Biochemist: This site on a streptococcal DJ-1/PfpI domain-containing protein mixes greasy side chains with charges and polar backbone. How can a nanobody cover the first while satisfying the rest?

The target: MKKVLCIIYPNFSLYEITTLTSTLALSFDITIDYVASENSIVVSEDGLSCQPTKTLNQIRIEDYSCVILPGMVNIGPALQDEKLISFLRSLNEQDILIAAISSSGKFQSKSCPAR

The starting nanobody, our first template: QVQLQESGGGLVQAGGSLRVSCAASGRFSSDFTMAWFRQAPGKEREFLAAMTSDGRTEYGDSVRGRFTISRDYAKNSVDLQLDGLRPEDTAVYYCAAFLLSVRSGRLYFEYYWGQGTQVTVSS

Here is the predicted structure of the unmutated complex.
Amino acid sequence: MKKVLCIIYPNFSLYEITTLTSTLALSFDITIDYVASENSIVVSEDGLSCQPTKTLNQIRIEDYSCVILPGMVNIGPALQDEKLISFLRSLNEQDILIAAISSSGKFQSKSCPAR
Amino acid sequence: QVQLQESGGGLVQAGGSLRVSCAASGRFSSDFTMAWFRQAPGKEREFLAAMTSDGRTEYGDSVRGRFTISRDYAKNSVDLQLDGLRPEDTAVYYCAAFLLSVRSGRLYFEYYWGQGTQVTVSS
């Protein structure tokens, strides 16, 4: 059974992903890893303190069926995060489903398939 | 590919102003987020400003209120107005272009850098 990887980063849009993550976890009993570049608290756009379950250095992409990309509010911190940037470049080369969830004006998104 | 070319750097006295420009060419589109960074000798690259495709702006803490980013969609360029310059603003100023989109479940991520333009602020 493959897991779902959800990337989190400073000021990510938590509310945009909650319907999808709750459905995956509660209705389909799918494990979700919430992954950050560092093992430290990530604060969502609306102020919730989130402890990542893993870091980018602790995952293997082949363990996952889908990657969830929440909406990005703060561009500066993301553009300076070399681990995050490197990971995003590697996803260009992967045959893995990407679910990007945008709020108004950030980027276009489509669904991650439910199982 | 996208090519970025910075211009407008030079020597200016403290308290002065300068405008740096970044022209984008190649497979560039209005969907890119444009950003400015700088790097002084012996220091890490520092984020200065960004503008999204829909015109939203973001500034680094050290330059908020002194630097202004603007974008000319007709010329495919982005400018950074540098006001109230100080000797510690001396650096190479780099333009960057960033695109992150997902279509049909596939990620399209592009991130390009210019060659930089030198800004020197004398006391």
């Amino acid at each position: 059974m493959k897991k779902v990887l959800c990337i989190i980063y400073p000021n990510f849009s938590l509310y945009e992903i909650t319907t999808l993550t709750s459905t995956l976890a509660l209705s389909f009993d799918i494990t979700i890893d919430y992954v950050a570049s560092e093992n430290s608290i990530v604060v969502s756009e609306d102020g919730l303190s989130c402890q990542p379950t893993k870091t980018l250095n602790q995952i293997r992409i082949e363990d996952y069926s889908c990657v969830i990309l929440p909406g990005m509010v703060n561009i500066g911190p993301a553009l300076q995060d070399e681990k995050l940037i490197s990971f995003l470049r590697s996803l260009n080369e992967q045959d893995i489903l990407i679910a990007a969830i945008s709020s108004s004006g950030k980027f276009q998104s489509k669904s991650c398939p439910a199982r | 590919q996208v090519q970025l070319q910075e211009s407008g750097g030079g020597l200016v006295q403290a308290g002065g102003s300068l405008r740096v420009s970044c022209a984008a060419s190649g497979r560039f589109s209005s969907d890119f987020t444009m950003a400015w960074f700088r790097q002084a000798p012996g220091k890490e690259r520092e984020f200065l400003a960004a503008m999204t495709s829909d015109g939203r702006t973001e500034y680094g803490d050290s330059v908020r209120g002194r630097f202004t980013i603007s974008r000319d969609y007709a010329k495919n360029s982005v400018d950074l107005q540098l006001d109230g310059l100080r000797p510690e603003d001396t650096a190479v100023y780099y333009c960057a272009a960033f695109l992150l989109s997902v279509r049909s479940g596939r990620l399209y991520f592009e991130y390009y850098w210019g060659q930089g333009t030198q800004v020197t602020v004398s006391s």

Structural biologist: We have only predictions to go on: every structure and every effect on binding is computed, not measured.

Biochemist: Take phenylalanine in place of Val102, isoleucine in place of Phe109 and tryptophan in place of Tyr111, all in CDR3. On the target, Val102 touches Ile98 and Ala100; Phe109 touches Ile85, Leu88 and Arg89; and Tyr111 touches Leu79 and Ile85. Is binding tightened or loosened?

Structural biologist: Greatly loosened, by the look of the prediction. No reliable pose emerges. Crowding by the larger rings is plausible, but no single change can be blamed.

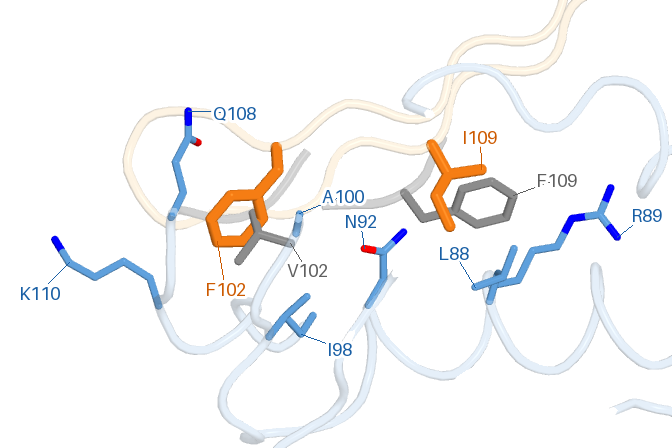
Isoleucine in place of Phe109 and phenylalanine in place of Val102 (old side chains gray, new orange), near target Leu88, Arg89, Ile98 and Ala100 (blue). These views use one predicted model apiece and draw its polar contacts as dashes; some don't hold up in repeat predictions, and the text doesn't count them.

Biochemist: Next, methionine in place of Ala50, which rests on target Ile75, and leucine in place of Arg106, which grazes target Asn92 and Ile98. Bad news?

Structural biologist: Yes, predicted binding suffers badly. Met50 reaches target Val73, Gly76 and Pro77, the nanobody shifts, and its Glu58 loses a hydrogen bond to target Ile75. The longer side chain may displace CDR2.

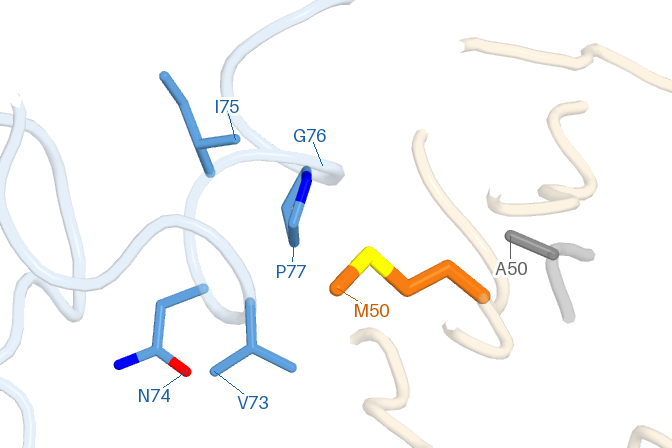
Methionine in place of Ala50, beside target Val73 through Pro77.

Biochemist: What comes of phenylalanine in place of Asp54, which has no steady partner, and serine in place of Phe109, which lies against the target helix bearing Leu88?

Structural biologist: A large predicted reduction, with no dependable pose. Serine probably leaves that greasy patch uncovered, though either change could contribute.

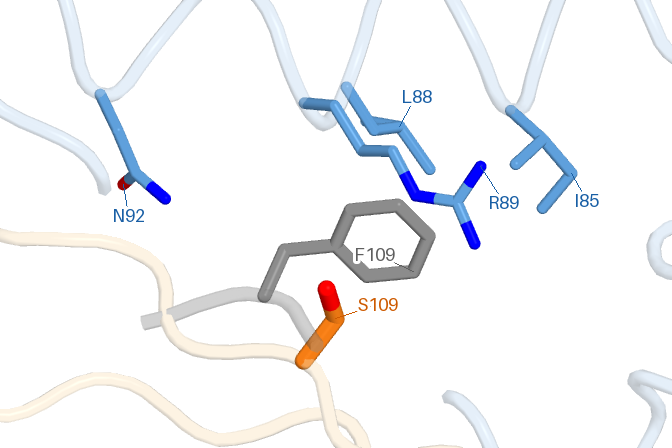
Serine in place of Phe109, near target Ile85, Leu88, Arg89 and Asn92.

Biochemist: Now glutamine in place of that same Phe109, phenylalanine in place of Leu100, which contacts target Phe107, and tryptophan in place of Tyr108, which brushes target Asn92. Tighter or looser?

Structural biologist: Far looser in the model, and the placement is uncertain. A polar amide on the helix, or extra bulk in CDR3, could explain it.

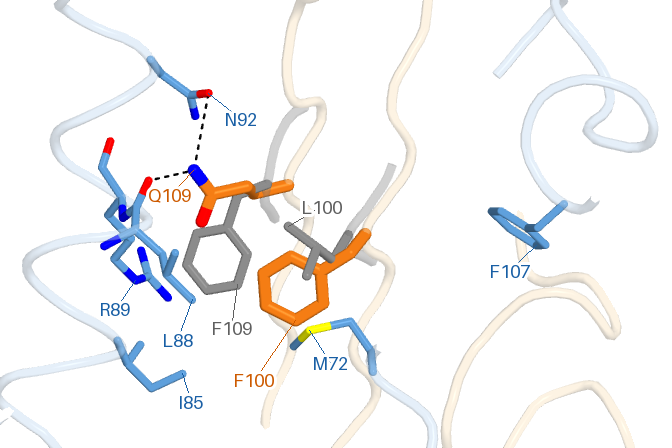
Glutamine in place of Phe109 and phenylalanine in place of Leu100, near target Ile85, Leu88 and Phe107.

Biochemist: In CDR2, Arg56 skims target Met72, Val73 and Ile75, while Glu58 hydrogen-bonds to the backbone of target Ile75 and Gly76. Do tyrosine in place of Arg56 and proline in place of Glu58 hurt?

Structural biologist: Yes, computed binding falls steeply, leaving no trustworthy pose. Proline cannot make glutamate's side-chain hydrogen bonds and may distort the backbone.

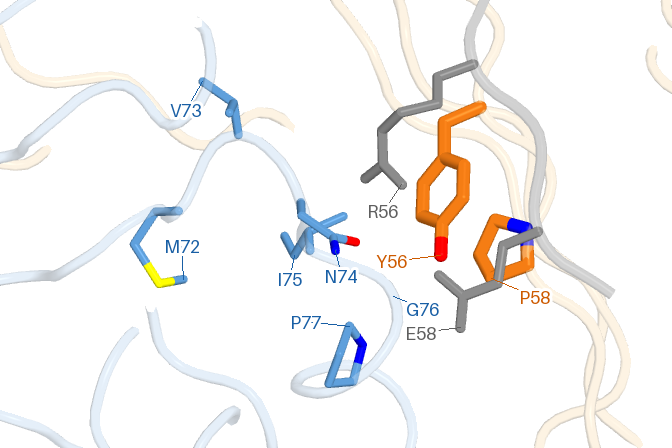
Proline in place of Glu58 and tyrosine in place of Arg56, beside target Met72 through Pro77.

Biochemist: What about arginine in place of Thr52, leucine in place of Phe98 and glycine in place of Ser104? Thr52 grazes target Ile75, Phe98 leans on target Leu79, and Ser104 has no steady contact.

Structural biologist: No meaningful shift in predicted binding, so the template stays. The pose moves: Arg52 hydrogen-bonds to the backbone of target Met72 and Val73, and Leu98 touches target Ile75 and Leu79. Why these bring no gain is unclear.

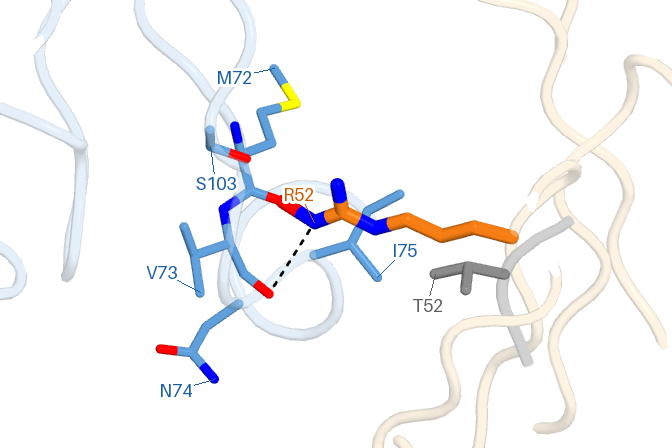
Arginine in place of Thr52, near target Met72, Val73 and Ile75.

Biochemist: Consider arginine in place of Asp31, tyrosine in place of Thr52 and aspartate in place of Glu58. Asp31 lacks a steady partner; the others meet the target around Ile75. Tightened or loosened?

Structural biologist: Tightened, the prediction suggests, and this variant becomes the template. In a shifted pose, Tyr52 lies against target Ile75 and hydrogen-bonds to its backbone, while Asp58 does likewise with target Asn74. Arg31 finds no steady contact. Tyrosine's ring and hydroxyl may suit this mixed surface, but its effect isn't isolated.

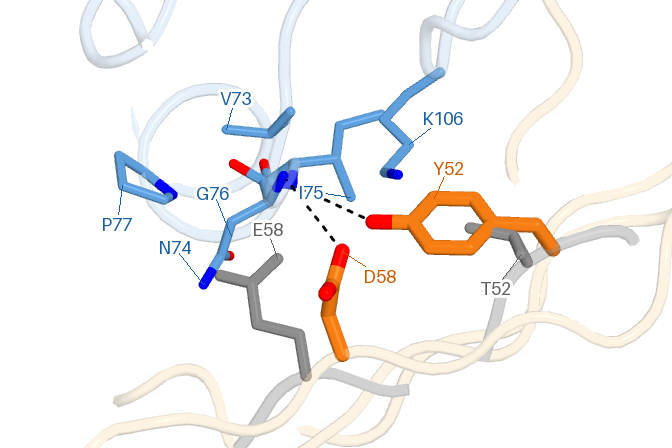
Aspartate in place of Glu58 and tyrosine in place of Thr52, near target Asn74, Ile75 and Lys106.

Biochemist: Arg56 now sits near target Lys106, and the nanobody's Leu107 touches target Leu88, Leu91 and Ile98. Are aspartate in place of Arg56 and tyrosine in place of Leu107 bad news?

Structural biologist: No, good news: predicted binding rises, and both join the template. The pose adjusts, giving up some polar contacts, but Asp56 and Asp58 both form salt bridges with target Lys106. Tyr107 still touches target Leu91 and Ile98, and hydrogen-bonds to the backbone of target Leu88. Turning repulsion into attraction probably helps, as may the hydroxyl.

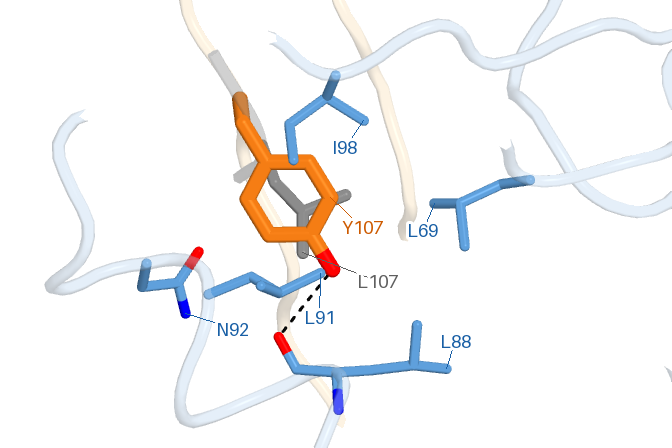
Tyrosine in place of Leu107, among target Leu88, Leu91, Asn92 and Ile98.

Biochemist: What's the outcome of glutamate in place of Ser101, which skims the target loop around Ser109, and methionine in place of Phe109, on the Leu88 helix?

Structural biologist: A predicted improvement, and both carry forward. Met109 keeps the contacts with target Ile85, Leu88 and Arg89, plus a backbone hydrogen bond to target Asn92. Glu101 only grazes the loop. The contacts don't explain the gain; perhaps flexible methionine fits more comfortably.

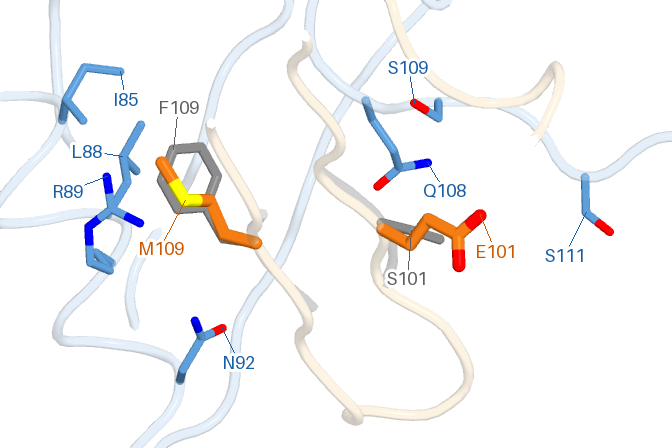
Methionine in place of Phe109 and glutamate in place of Ser101, near target Ile85, Leu88, Gln108 and Ser109.

Biochemist: Next come threonine in place of Ser53, histidine in place of Leu100 and tyrosine in place of that Met109. Ser53 brushes target Ser109 and Lys110; Leu100 now nestles among target Leu69, Leu88, Phe107 and Gln108. Tighter or looser?

Structural biologist: Much looser, as modelled, without a credible pose. Histidine may be too polar for that hollow, or tyrosine too large for the helix contact.

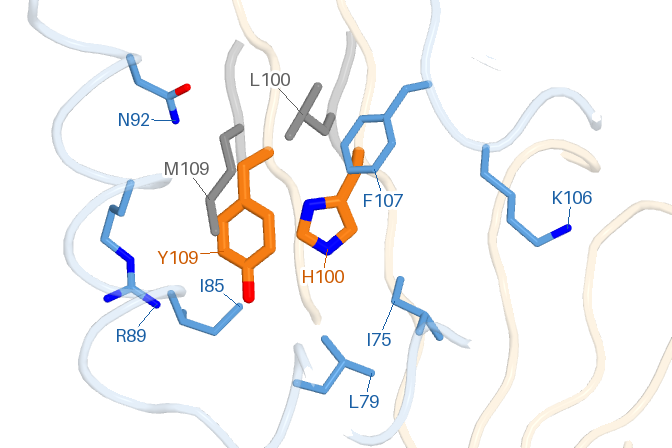
Histidine in place of Leu100 and tyrosine in place of Met109, near target Leu79, Ile85, Arg89 and Phe107.

Biochemist: Is there harm in serine in place of Asp54, which grazes target Ser104, with alanine in place of Val102, which covers target Ile98 and Ala100?

Structural biologist: Yes, expected binding drops sharply, and no pose is convincing. Alanine may be too short to cover that strand, though the lost charge could also matter.

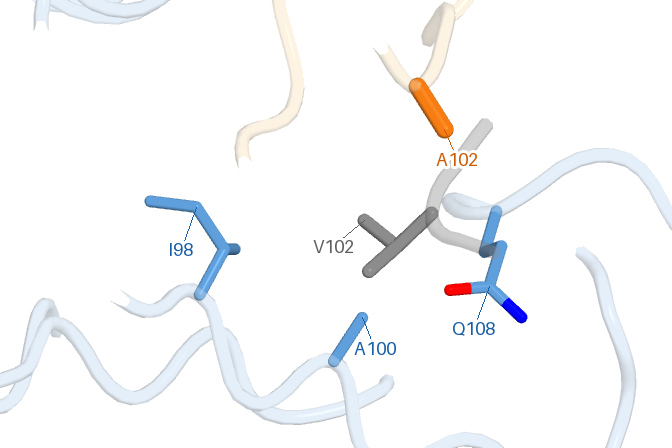
Alanine in place of Val102, laid onto the template's pose, near target Ile98, Ala100 and Gln108.

Biochemist: What follows from asparagine in place of Thr33 and phenylalanine in place of Leu99? Thr33 only just reaches target Ile75 and Lys106, and Leu99 brushes target Ser109.

Structural biologist: A large computed reduction, with no reliable placement. Such faint contacts don't account for it; these residues may support the nanobody's own loops.

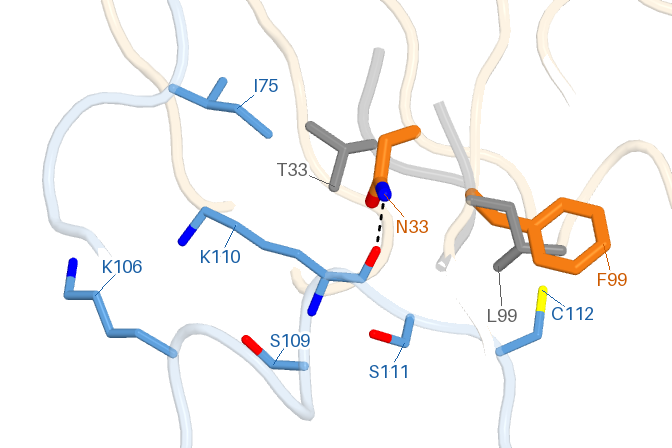
Asparagine in place of Thr33 and phenylalanine in place of Leu99, near target Ile75, Lys106 and Ser109.

Biochemist: With isoleucine in place of Leu100, in its greasy hollow, and glycine in place of Arg103, which hydrogen-bonds to target Ser111, does binding tighten or loosen?

Structural biologist: Seemingly neither, by prediction, so the template stands. Ile100 retains target Leu88, Phe107 and Gln108. Gly103 loses the hydrogen bond, while Val102 gains a backbone one with target Ser109. A similar aliphatic side chain appears acceptable in the hollow.

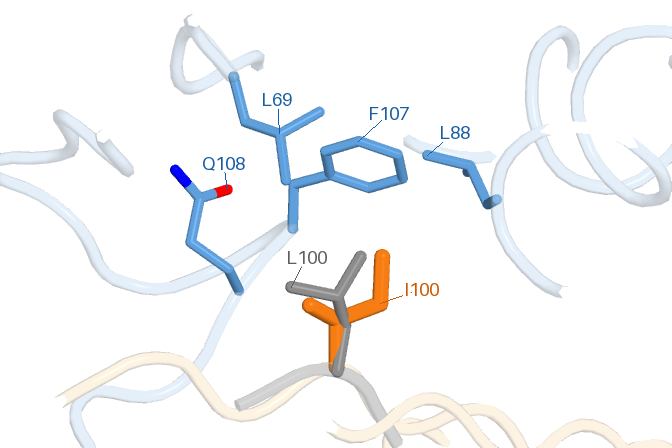
Isoleucine in place of Leu100, among target Leu69, Leu88, Phe107 and Gln108.

Biochemist: Ala50 now hardly reaches target Ile75, and Glu101 skims target Gln108 and Ser109. Are serine in place of Ala50 and leucine in place of Glu101 bad news?

Structural biologist: No, the predicted news is neutral, and neither is kept. Ser50 stays marginal, and Leu101 settles against target Ser109. Probably neither position contributes much directly.

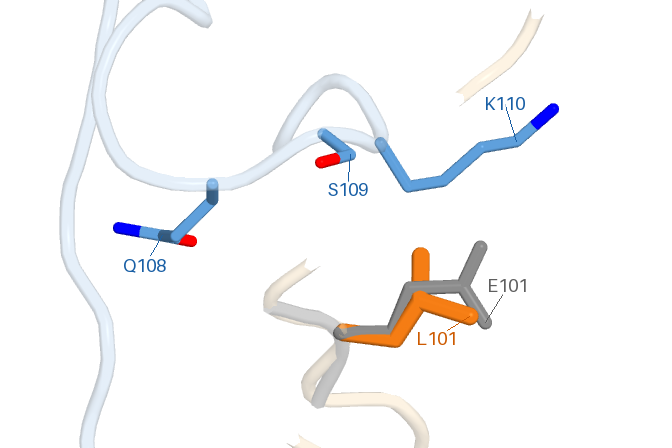
Leucine in place of Glu101, beside target Gln108, Ser109 and Lys110.

Biochemist: What results from alanine in place of Tyr107 and valine in place of Tyr111? These tyrosines lie against target Leu88 and Leu79, respectively, and hydrogen-bond to their backbones.

Structural biologist: A large reduction in modelled binding. Both bonds vanish, Ala107 retains only target Ile98, and Val111 merely grazes the target. The nanobody's Leu100 also loses target Leu69 and Leu88. The small replacements probably leave the interface underfilled.

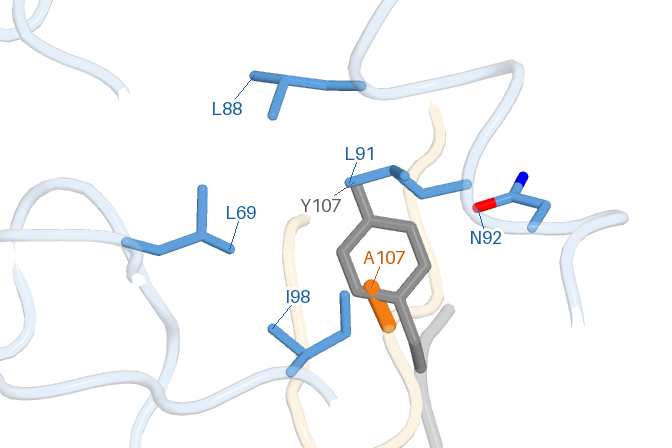
Alanine in place of Tyr107, near target Leu88, Leu91, Asn92 and Ile98.

Biochemist: Take leucine in place of Tyr52 and phenylalanine in place of Tyr111, which hydrogen-bond to target Ile75 and Leu79, respectively. Tighter or looser?

Structural biologist: Apparently neither in the model, and the template is unchanged. Both bonds go, but Leu52 touches target Lys106, Phe111 touches target Ile85, and Asp58 picks up the backbone of target Ile75, perhaps compensating.

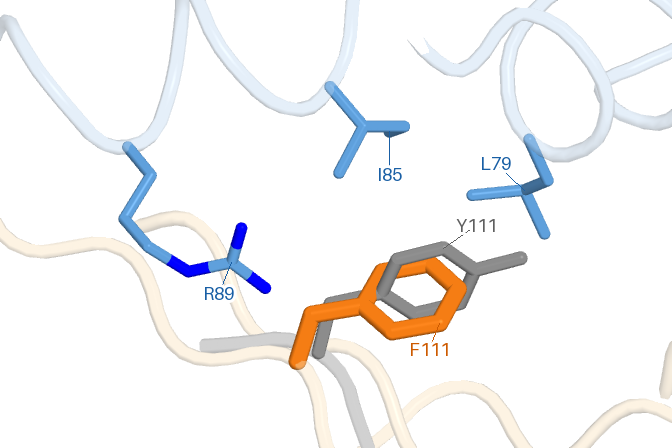
Phenylalanine in place of Tyr111, near target Leu79, Ile85 and Arg89.

Biochemist: Which design comes out best?

Structural biologist: The template carrying Arg31, Tyr52, Asp56, Asp58, Glu101, Tyr107 and Met109, predicted to bind far better than the start: QVQLQESGGGLVQAGGSLRVSCAASGRFSSRFTMAWFRQAPGKEREFLAAMYSDGDTDYGDSVRGRFTISRDYAKNSVDLQLDGLRPEDTAVYYCAAFLLEVRSGRYYMEYYWGQGTQVTVSS

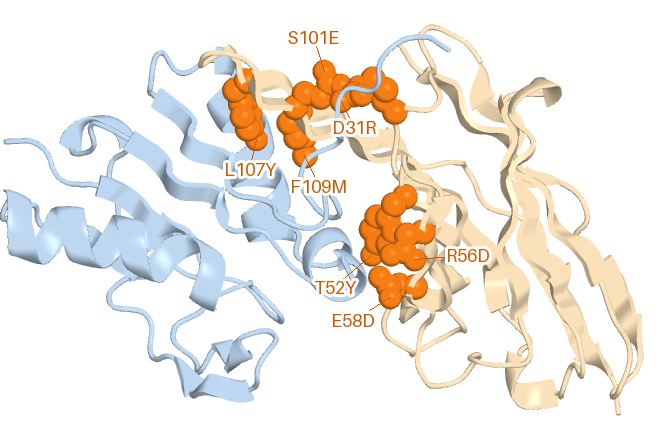
The final complex, with the target pale blue, the nanobody pale orange and side chains that differ from the start as orange spheres.

Biochemist: So what does this target want?

Structural biologist: The predictions favor a largely hydrophobic CDR3: leucine or isoleucine at 100, valine at 102, tyrosine at 107, methionine at 109, and tyrosine or phenylalanine at 111. The nanobody's Phe37, Phe47 and Phe98 cover the target helix spanning Ile75 to Gln80. In CDR2, the models favor aspartates at 56 and 58 facing target Lys106, with tyrosine or leucine at 52.

Since the changes came in groups, the warnings are inferences. Avoid shrinking the nanobody's side chains at 102, 107 and 111, putting polar ones at 100 or 109, adding bulk at 33, 50 or 99, or placing proline at 58.